An asparagine on a helix near the C-terminus marks out this site on the target, a ribosomal protein eL8/eL30/eS12/Gadd45 domain-containing protein. Its amide can both donate and accept hydrogen bonds, and the CDR3 loop of the starting nanobody gathers around it. All structures and binding outcomes here are predictions, untested by experiment.

The target sequence is: MITTKQRLLQLLGLAQRASKIVSGEPQVLTAIRTQSAKLVFVGSDSGQATAKKIRDKCHYYQIDITEALSKQELSMALGRKRTVIAVVDQGFAKKMAQLVNQMQTG

The starting nanobody is: ELQLVESGGGLVQAGGSLTVSCAASGRTFSSYAVGWSRQAPGKERELVAGITSDGYTRYADTVKGRFTISRDNAKNTLYLQMNSLKPEDTAMYYCAASLVWLSLKYARYWGQGTQVTVSG

Folding the sequences together gives this model.
């Protein structure tokens, strides 16, 4: 049996293969500004300045954001070093948001 | 694991004010975006107000200027101050918590609700 976190990481991998993940701070900021970002992940152990910049932009443009995964977990899921990513597909974003909230089930 | 209990609902005349509260139990309240949704009979649940763990607030257009959300992380409590109440604000008010910030539509933890009824 796989955990909810493992399901989330697998789904991130699928979205990457479907070309529905935007990576890198400049590209993610663009996706936020243009509303193509549907859910943003920032590594939970990211530097304060990076995390604040992304959070402030998500707030301004009303884009959902989560810090539920570490940089290592994002990198493992996506097969490359990643600190910040945007999911640019509503279907993937919806399922990922549901899984994020299920990860705190006791 | 996170348990939410609303209180403070009641009957109030139009133009009046009411504060509803949400007490949270559990070890990670400060990590959640929290907020209020409401549901009137026969209608879909709608977001009323949310507040992120770092203090950003958001309000539905229908309540802007009248409602104020706040949180006290030391007391694990979320508040909604409702002023200038209208009959249209009549609904069951639910507290919710989410690890996806700025949106509560996929929140896993919900309270049982507290009824607010505005007459007049």

Numbering is sequential along each chain, not by an antibody scheme. The asparagine, target Asn101, meets binder Ser98, Leu99, Tyr106 and Arg108. Binder Trp101 pairs its backbone with that of target Ile65, while CDR2 reaches target Arg55, His59 and Gln62. Each round alters the current lead, initially this nanobody, and substitutions carry forward only when the variant ranks better.

Round 1 combines Asp54Glu and Tyr56Trp in CDR2 with Tyr106Ile in CDR3, and predicted binding is greatly reduced. In the lead, Asp54 forms a salt bridge with target Arg55, Tyr56 rests on target His59, and Tyr106 lies against target Lys94 and Ala97. The variant cannot be placed reliably, so the damage cannot be traced to any one substitution.

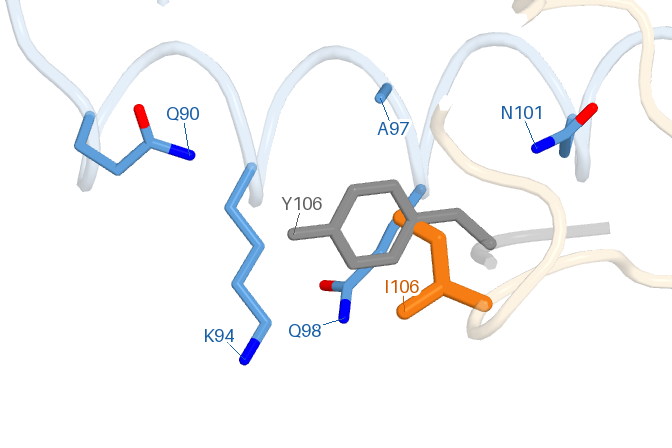
Tyr106Ile, with the old side chain gray, the new one orange, and target residues including Lys94, Ala97 and Asn101 blue. Only one of the repeated predictions is pictured each time, with dashes for its possible hydrogen bonds; the text follows the consensus of the predictions, so the two can differ.

Round 2 introduces Arg58Thr in CDR2 and Arg108Gln in CDR3, and ranks worse. Gln108 retains the contacts with target Asn101 and Gln102, even adding a hydrogen bond, but Thr58 only grazes target Gln62, where arginine packs. Binder Leu102 also trades packing against target Cys58 for a backbone hydrogen bond to target Asp64. The lost packing may outweigh the new bonds.

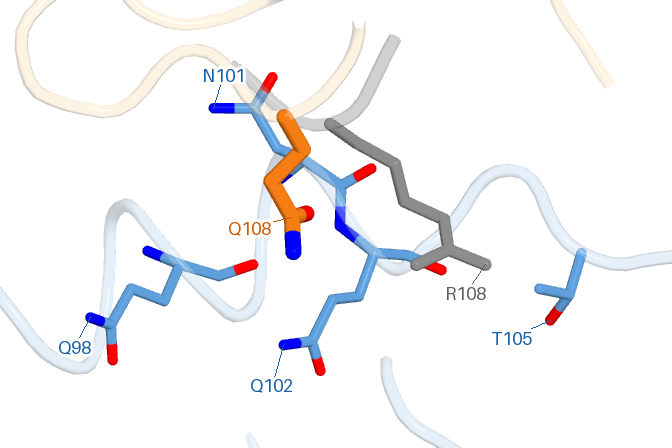
Arg108Gln beside target Asn101 and Gln102.

With Val100Thr and Arg108Lys, round 3 comes out far behind in the prediction. No trustworthy pose emerges. Binder Val100 normally touches target Asp64, Ala97 and Val100, and a hydroxyl may be costly in this partly nonpolar setting, although the lysine could also be responsible.

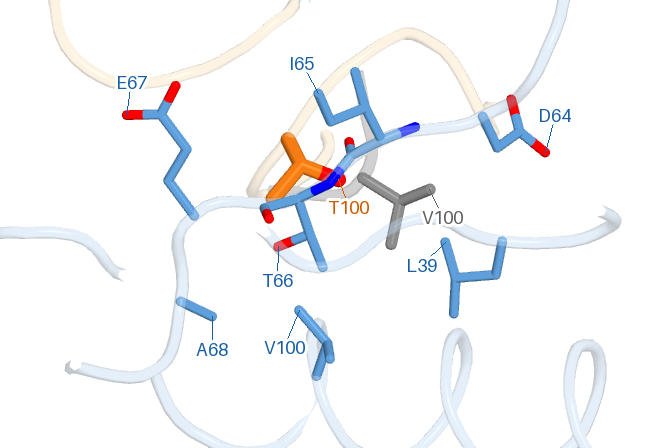
Val100Thr, laid onto the earlier pose, near target Asp64, Thr66 and Val100.

Round 4 pairs Tyr59Phe in CDR2 with Leu102Gly in CDR3, and the modelled interface improves. Binder position 59 has no steady contact in either form. Glycine gives up the leucine's packing against target Cys58 and His59, while binder Thr52 settles onto that histidine. Less bulk or a freer backbone may help the loops seat, but neither substitution is tested alone. Both enter the current lead.

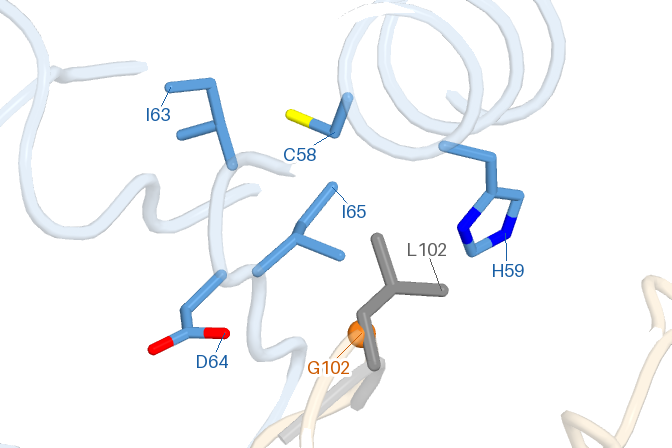
Leu102Gly beside target Cys58, His59 and Asp64.

In round 5, Arg58Asn, Trp101Phe and Arg108Ser reduce predicted binding. Phe101 keeps the backbone pairing with target Ile65 but loses the indole's contacts with target Arg55 and Glu67. Asn58 and Ser108 let go of target Gln62 and Gln102, respectively. All the replacements are smaller, suggesting a loss of reach.

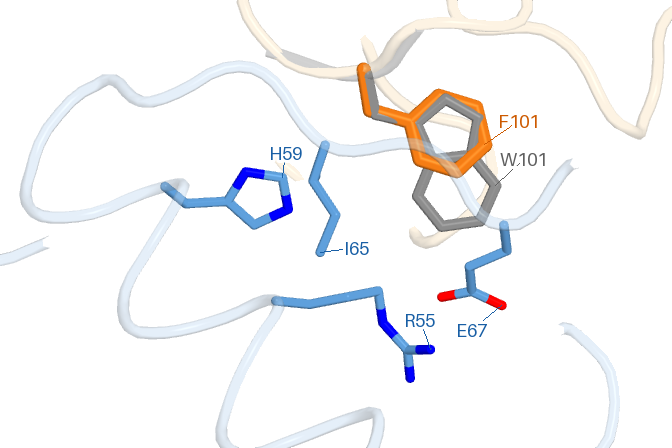
Trp101Phe among target Arg55, Ile65 and Glu67.

Round 6 tries Asp54Arg and Tyr106Phe, leaving predicted binding essentially unchanged. Arg54 brings a like charge near target Arg55 but finds a salt bridge with target Glu67, which may compensate. Phe106 preserves the packing against target Lys94 and Ala97, suggesting that the ring matters more than the hydroxyl. Neither is retained.

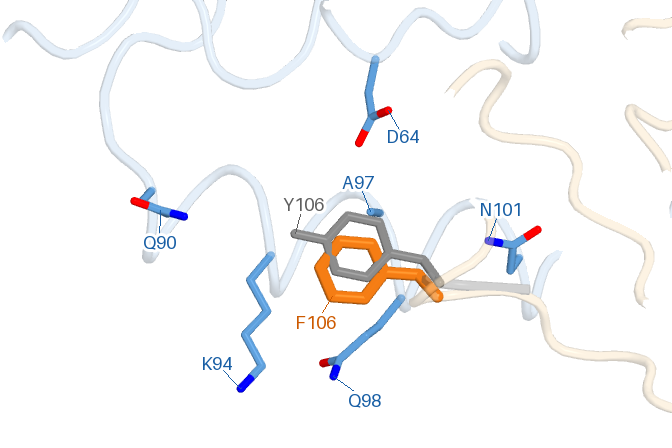
Tyr106Phe near target Lys94, Ala97 and Asn101.

Tyr56Arg and Leu99Phe follow in round 7, and the modelled interface deteriorates sharply. Tyr56 hydrogen-bonds to target Asp56 and touches target His59; arginine forms a salt bridge with the aspartate, but leaves the histidine and approaches the positive target Lys52. Phe99 gains packing against target Val100 and Gln104 yet loses the backbone hydrogen bond to target Thr66. Either exchange could be costly.

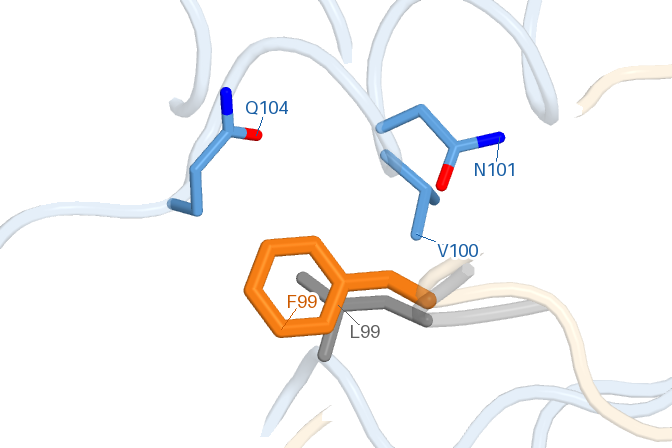
Leu99Phe beside target Val100, Asn101 and Gln104.

Round 8, with Trp101Ala and Ser103Leu in CDR3, ranks far worse. The variant has no dependable pose. Alanine removes the ring lying against target Arg55 and Glu67, and leucine lacks the hydroxyl that bonds to target Asp64, so both are plausible causes.

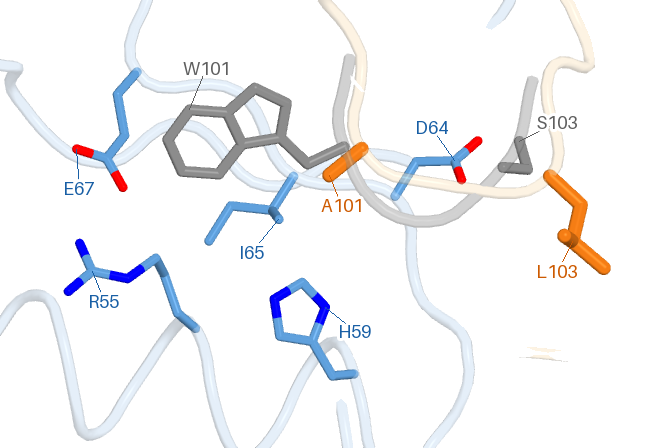
Trp101Ala and Ser103Leu with target Arg55, Asp64, Ile65 and Glu67.

Round 9 makes Tyr32Asn in CDR1 and Tyr109His in CDR3, and finishes about level in the prediction. Neither tyrosine steadily engages the target. Asn32 gains a hydrogen bond to target Gln104 and binder Leu99 meets target Val100, while binder Thr52 slips off target His59. These shifts may cancel, and the current lead stands.

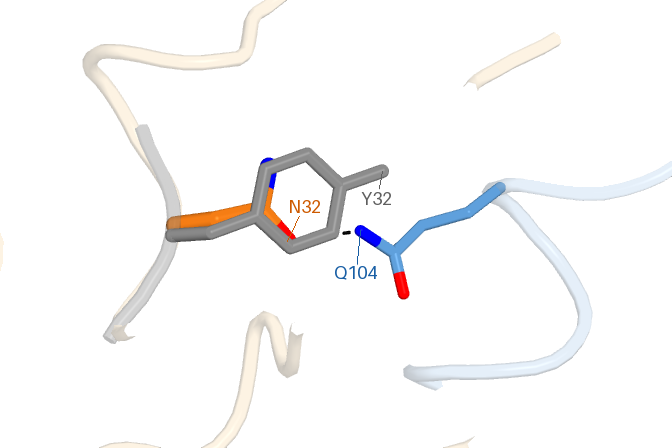
Tyr32Asn near target Gln104.

The round 10 variant, carrying Tyr32Leu, Arg58His and Tyr106Asn, is expected to be a much weaker binder. Its placement is uncertain. As in round 1, the aromatic ring against target Lys94 and Ala97 is gone, though accompanying substitutions again prevent a firm attribution.

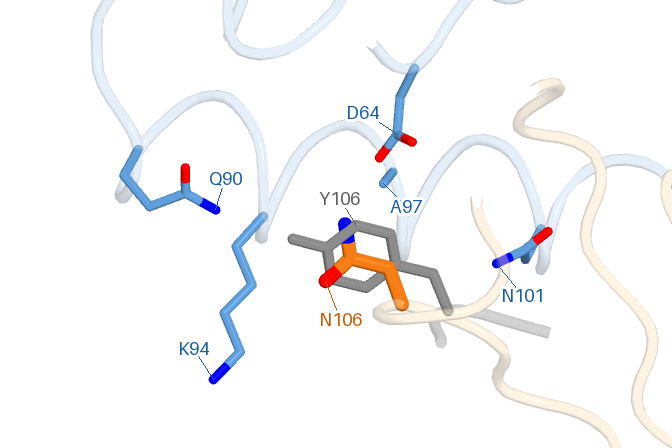
Tyr106Asn with target Lys94, Ala97 and Asn101.

Round 11 applies Leu99Arg, Gly102Leu and Ser103Leu, and predicted binding falls steeply. No reliable complex results. The starting design accommodates Leu102, so suspicion falls more on the new charge at binder position 99 or the loss of the serine's bond to target Asp64.

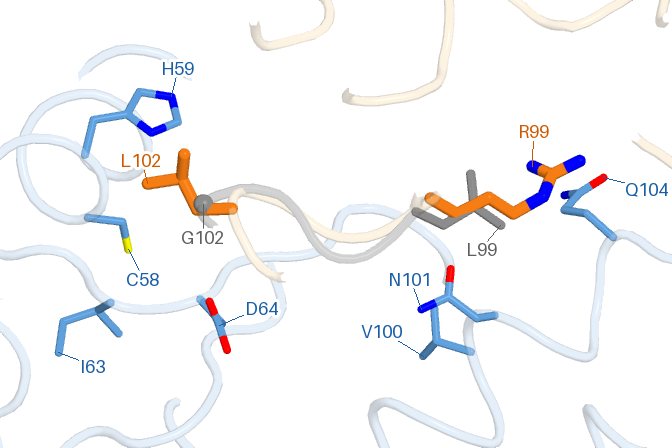
Leu99Arg and Gly102Leu, laid onto the earlier pose, near target His59, Asp64, Val100 and Asn101.

Round 12 brings Ser31Leu and Val34Met into CDR1, and predicted binding is improved. Unlike serine, Leu31 reaches target Thr105. Binder Thr28 joins it there, and binder Leu99 gains contact with target Val100. The wider packing may explain the gain, although Met34, with no steady contact, could act indirectly. Both are carried forward.

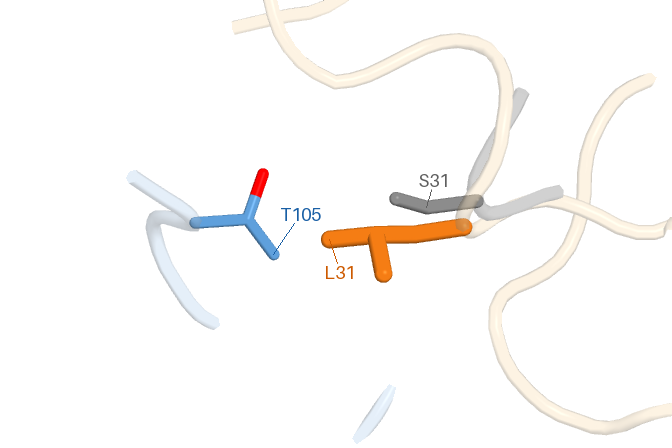
Ser31Leu beside target Thr105.

With Thr52Asn, Leu99Asp and Tyr109Gln, round 13 ranks far worse. The model finds no convincing pose. Binder Thr52 and Tyr109 only brush the target, whereas Leu99 lies against target Val100 and Thr105, making a carboxylate on that largely nonpolar surface the likeliest problem.

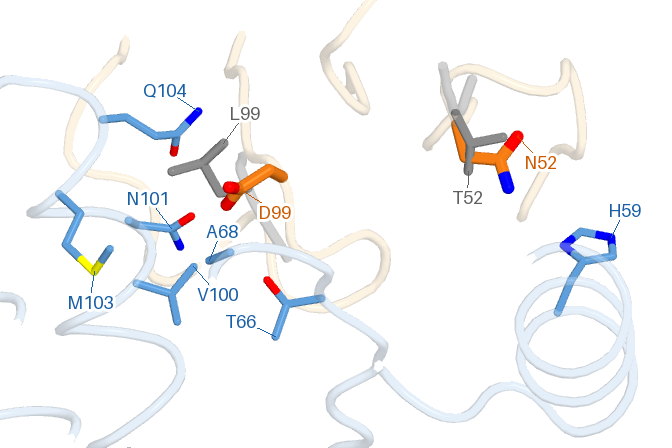
Leu99Asp and Thr52Asn with target His59, Thr66, Val100 and Asn101.

Round 14 tests Thr52Ser and Arg58Ile, and comes out behind in the prediction. Ile58 rests on target His59 in place of the arginine's contact with target Gln62, and Ser52 loses the threonine's faint touch on that histidine. Binder Trp101 also parts from target Arg55, which may contribute.

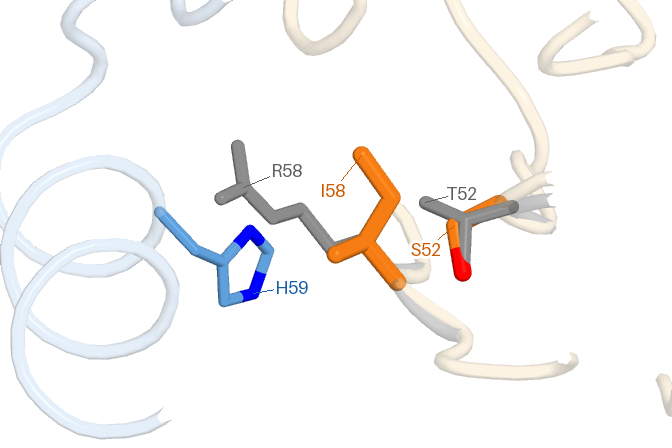
Arg58Ile and Thr52Ser near target His59, with the old binder laid onto the new pose.

Round 15 combines Ala33Val, Arg58Ile and Leu104Phe, one in each CDR, and the modelled interface improves greatly. Ile58 again covers target His59, while binder Tyr56 leaves the histidine, lies against target Arg55 and hydrogen-bonds to the backbone of target Arg55 and Asp56. Val33 has no steady contact, Phe104 only skims target Asp64, and binder Thr28 releases target Thr105. Since Ile58 also appears in the poorer round 14 variant, its value probably depends on context, perhaps on keeping Thr52 or on loop shaping by Val33 and Phe104. All three substitutions join the current lead.

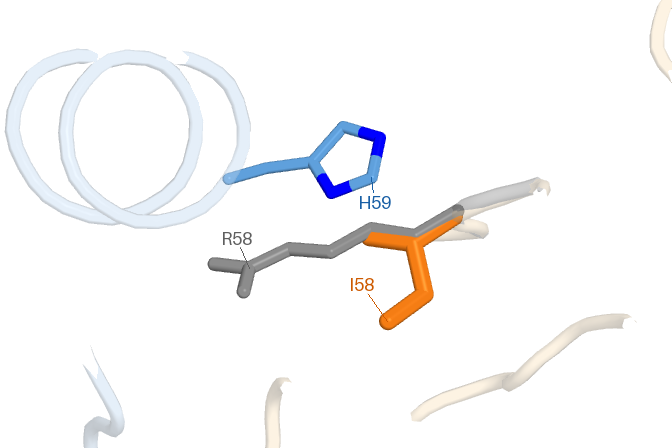
Arg58Ile beside target His59, with the old binder laid onto the new pose.

In round 16, Phe59Tyr, Trp101Ala and Lys105Leu greatly reduce predicted binding. The pose is unresolved. Phe59 now bonds to target His59 through its backbone, which tyrosine could also do, and Lys105 scarcely meets target Asp64. Losing the indole that spans target Ile65, Thr66 and Glu67 is the more probable cause, echoing round 8.

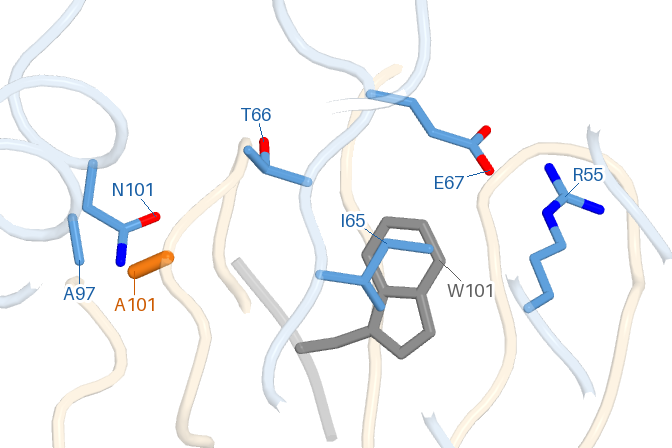
Trp101Ala, laid onto the earlier pose, near target Ile65, Thr66 and Glu67.

Round 17 introduces Asp54Asn, Leu99Ile and Lys105Arg, and ranks far worse. Neutral Asn54 forfeits the salt bridge with target Arg55, and Ile99 keeps its backbone bonds but no longer reaches target Thr105. A new salt bridge from Arg105 to target Asp64 and extra contacts from binder Val100 apparently fail to compensate. Unlike Arg54 in round 6, the asparagine finds no alternative partner.

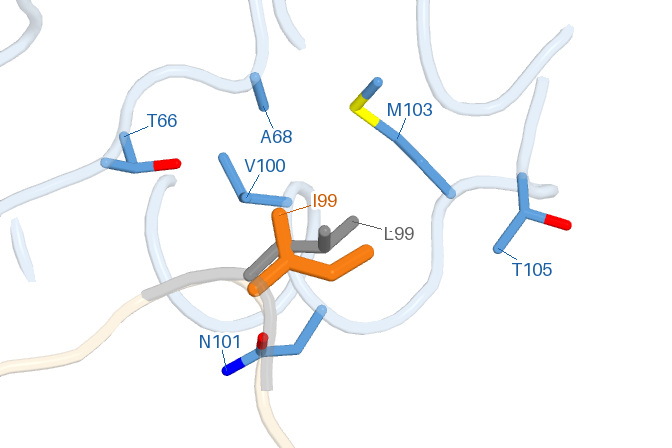
Leu99Ile among target Thr66, Val100, Asn101 and Thr105.

Round 18 makes Trp101Ile and Ser103Arg, and the variant is expected to be a weaker binder. Both positions keep their backbone hydrogen bonds, and Arg103 replaces the serine's side-chain bond to target Asp64 with a salt bridge. Ile101, however, covers target Ile65 without reaching Thr66 or Glu67, and binder Val100 shifts from target Ala97 toward Asp64. The narrower packing plausibly accounts for the decline.

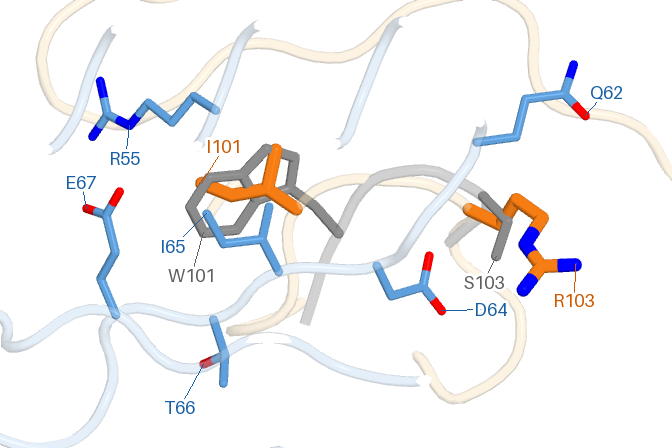
Trp101Ile and Ser103Arg with target Asp64, Ile65, Thr66 and Glu67.

The best design overall is that of round 15, which ranks far better than the start and has a confidently predicted interface. It carries Ser31Leu, Ala33Val, Val34Met, Arg58Ile, Tyr59Phe, Leu102Gly and Leu104Phe.

Its sequence is: ELQLVESGGGLVQAGGSLTVSCAASGRTFSLYVMGWSRQAPGKERELVAGITSDGYTIFADTVKGRFTISRDNAKNTLYLQMNSLKPEDTAMYYCAASLVWGSFKYARYWGQGTQVTVSG

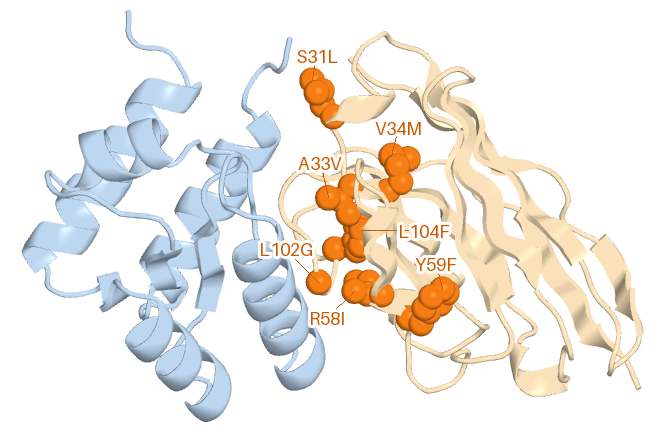
The whole final complex, with the target pale blue, the binder pale orange and the side chains that differ from the start as orange spheres.

The predictions favor a binder whose CDR3 backbone hydrogen-bonds to target Asp64, Ile65, Thr66 and Asn101. On that loop they prefer leucine at 99 and valine at 100 against target Val100, a broad tryptophan at 101, a hydrogen-bond donor such as serine at 103, an aromatic ring at 106 and arginine at 108. In CDR2 they favor a salt-bridging residue at 54, tyrosine at 56 and, in the final context, isoleucine at 58 over target His59. Binder Gly102 and Leu31 each accompany a gain, though never alone. Because every round changes several residues, the cautions are also inferences: avoid shrinking Trp101, removing the ring at 106, placing charge or polarity at 99 and 100, putting leucine at 103, or leaving position 54 without a partner.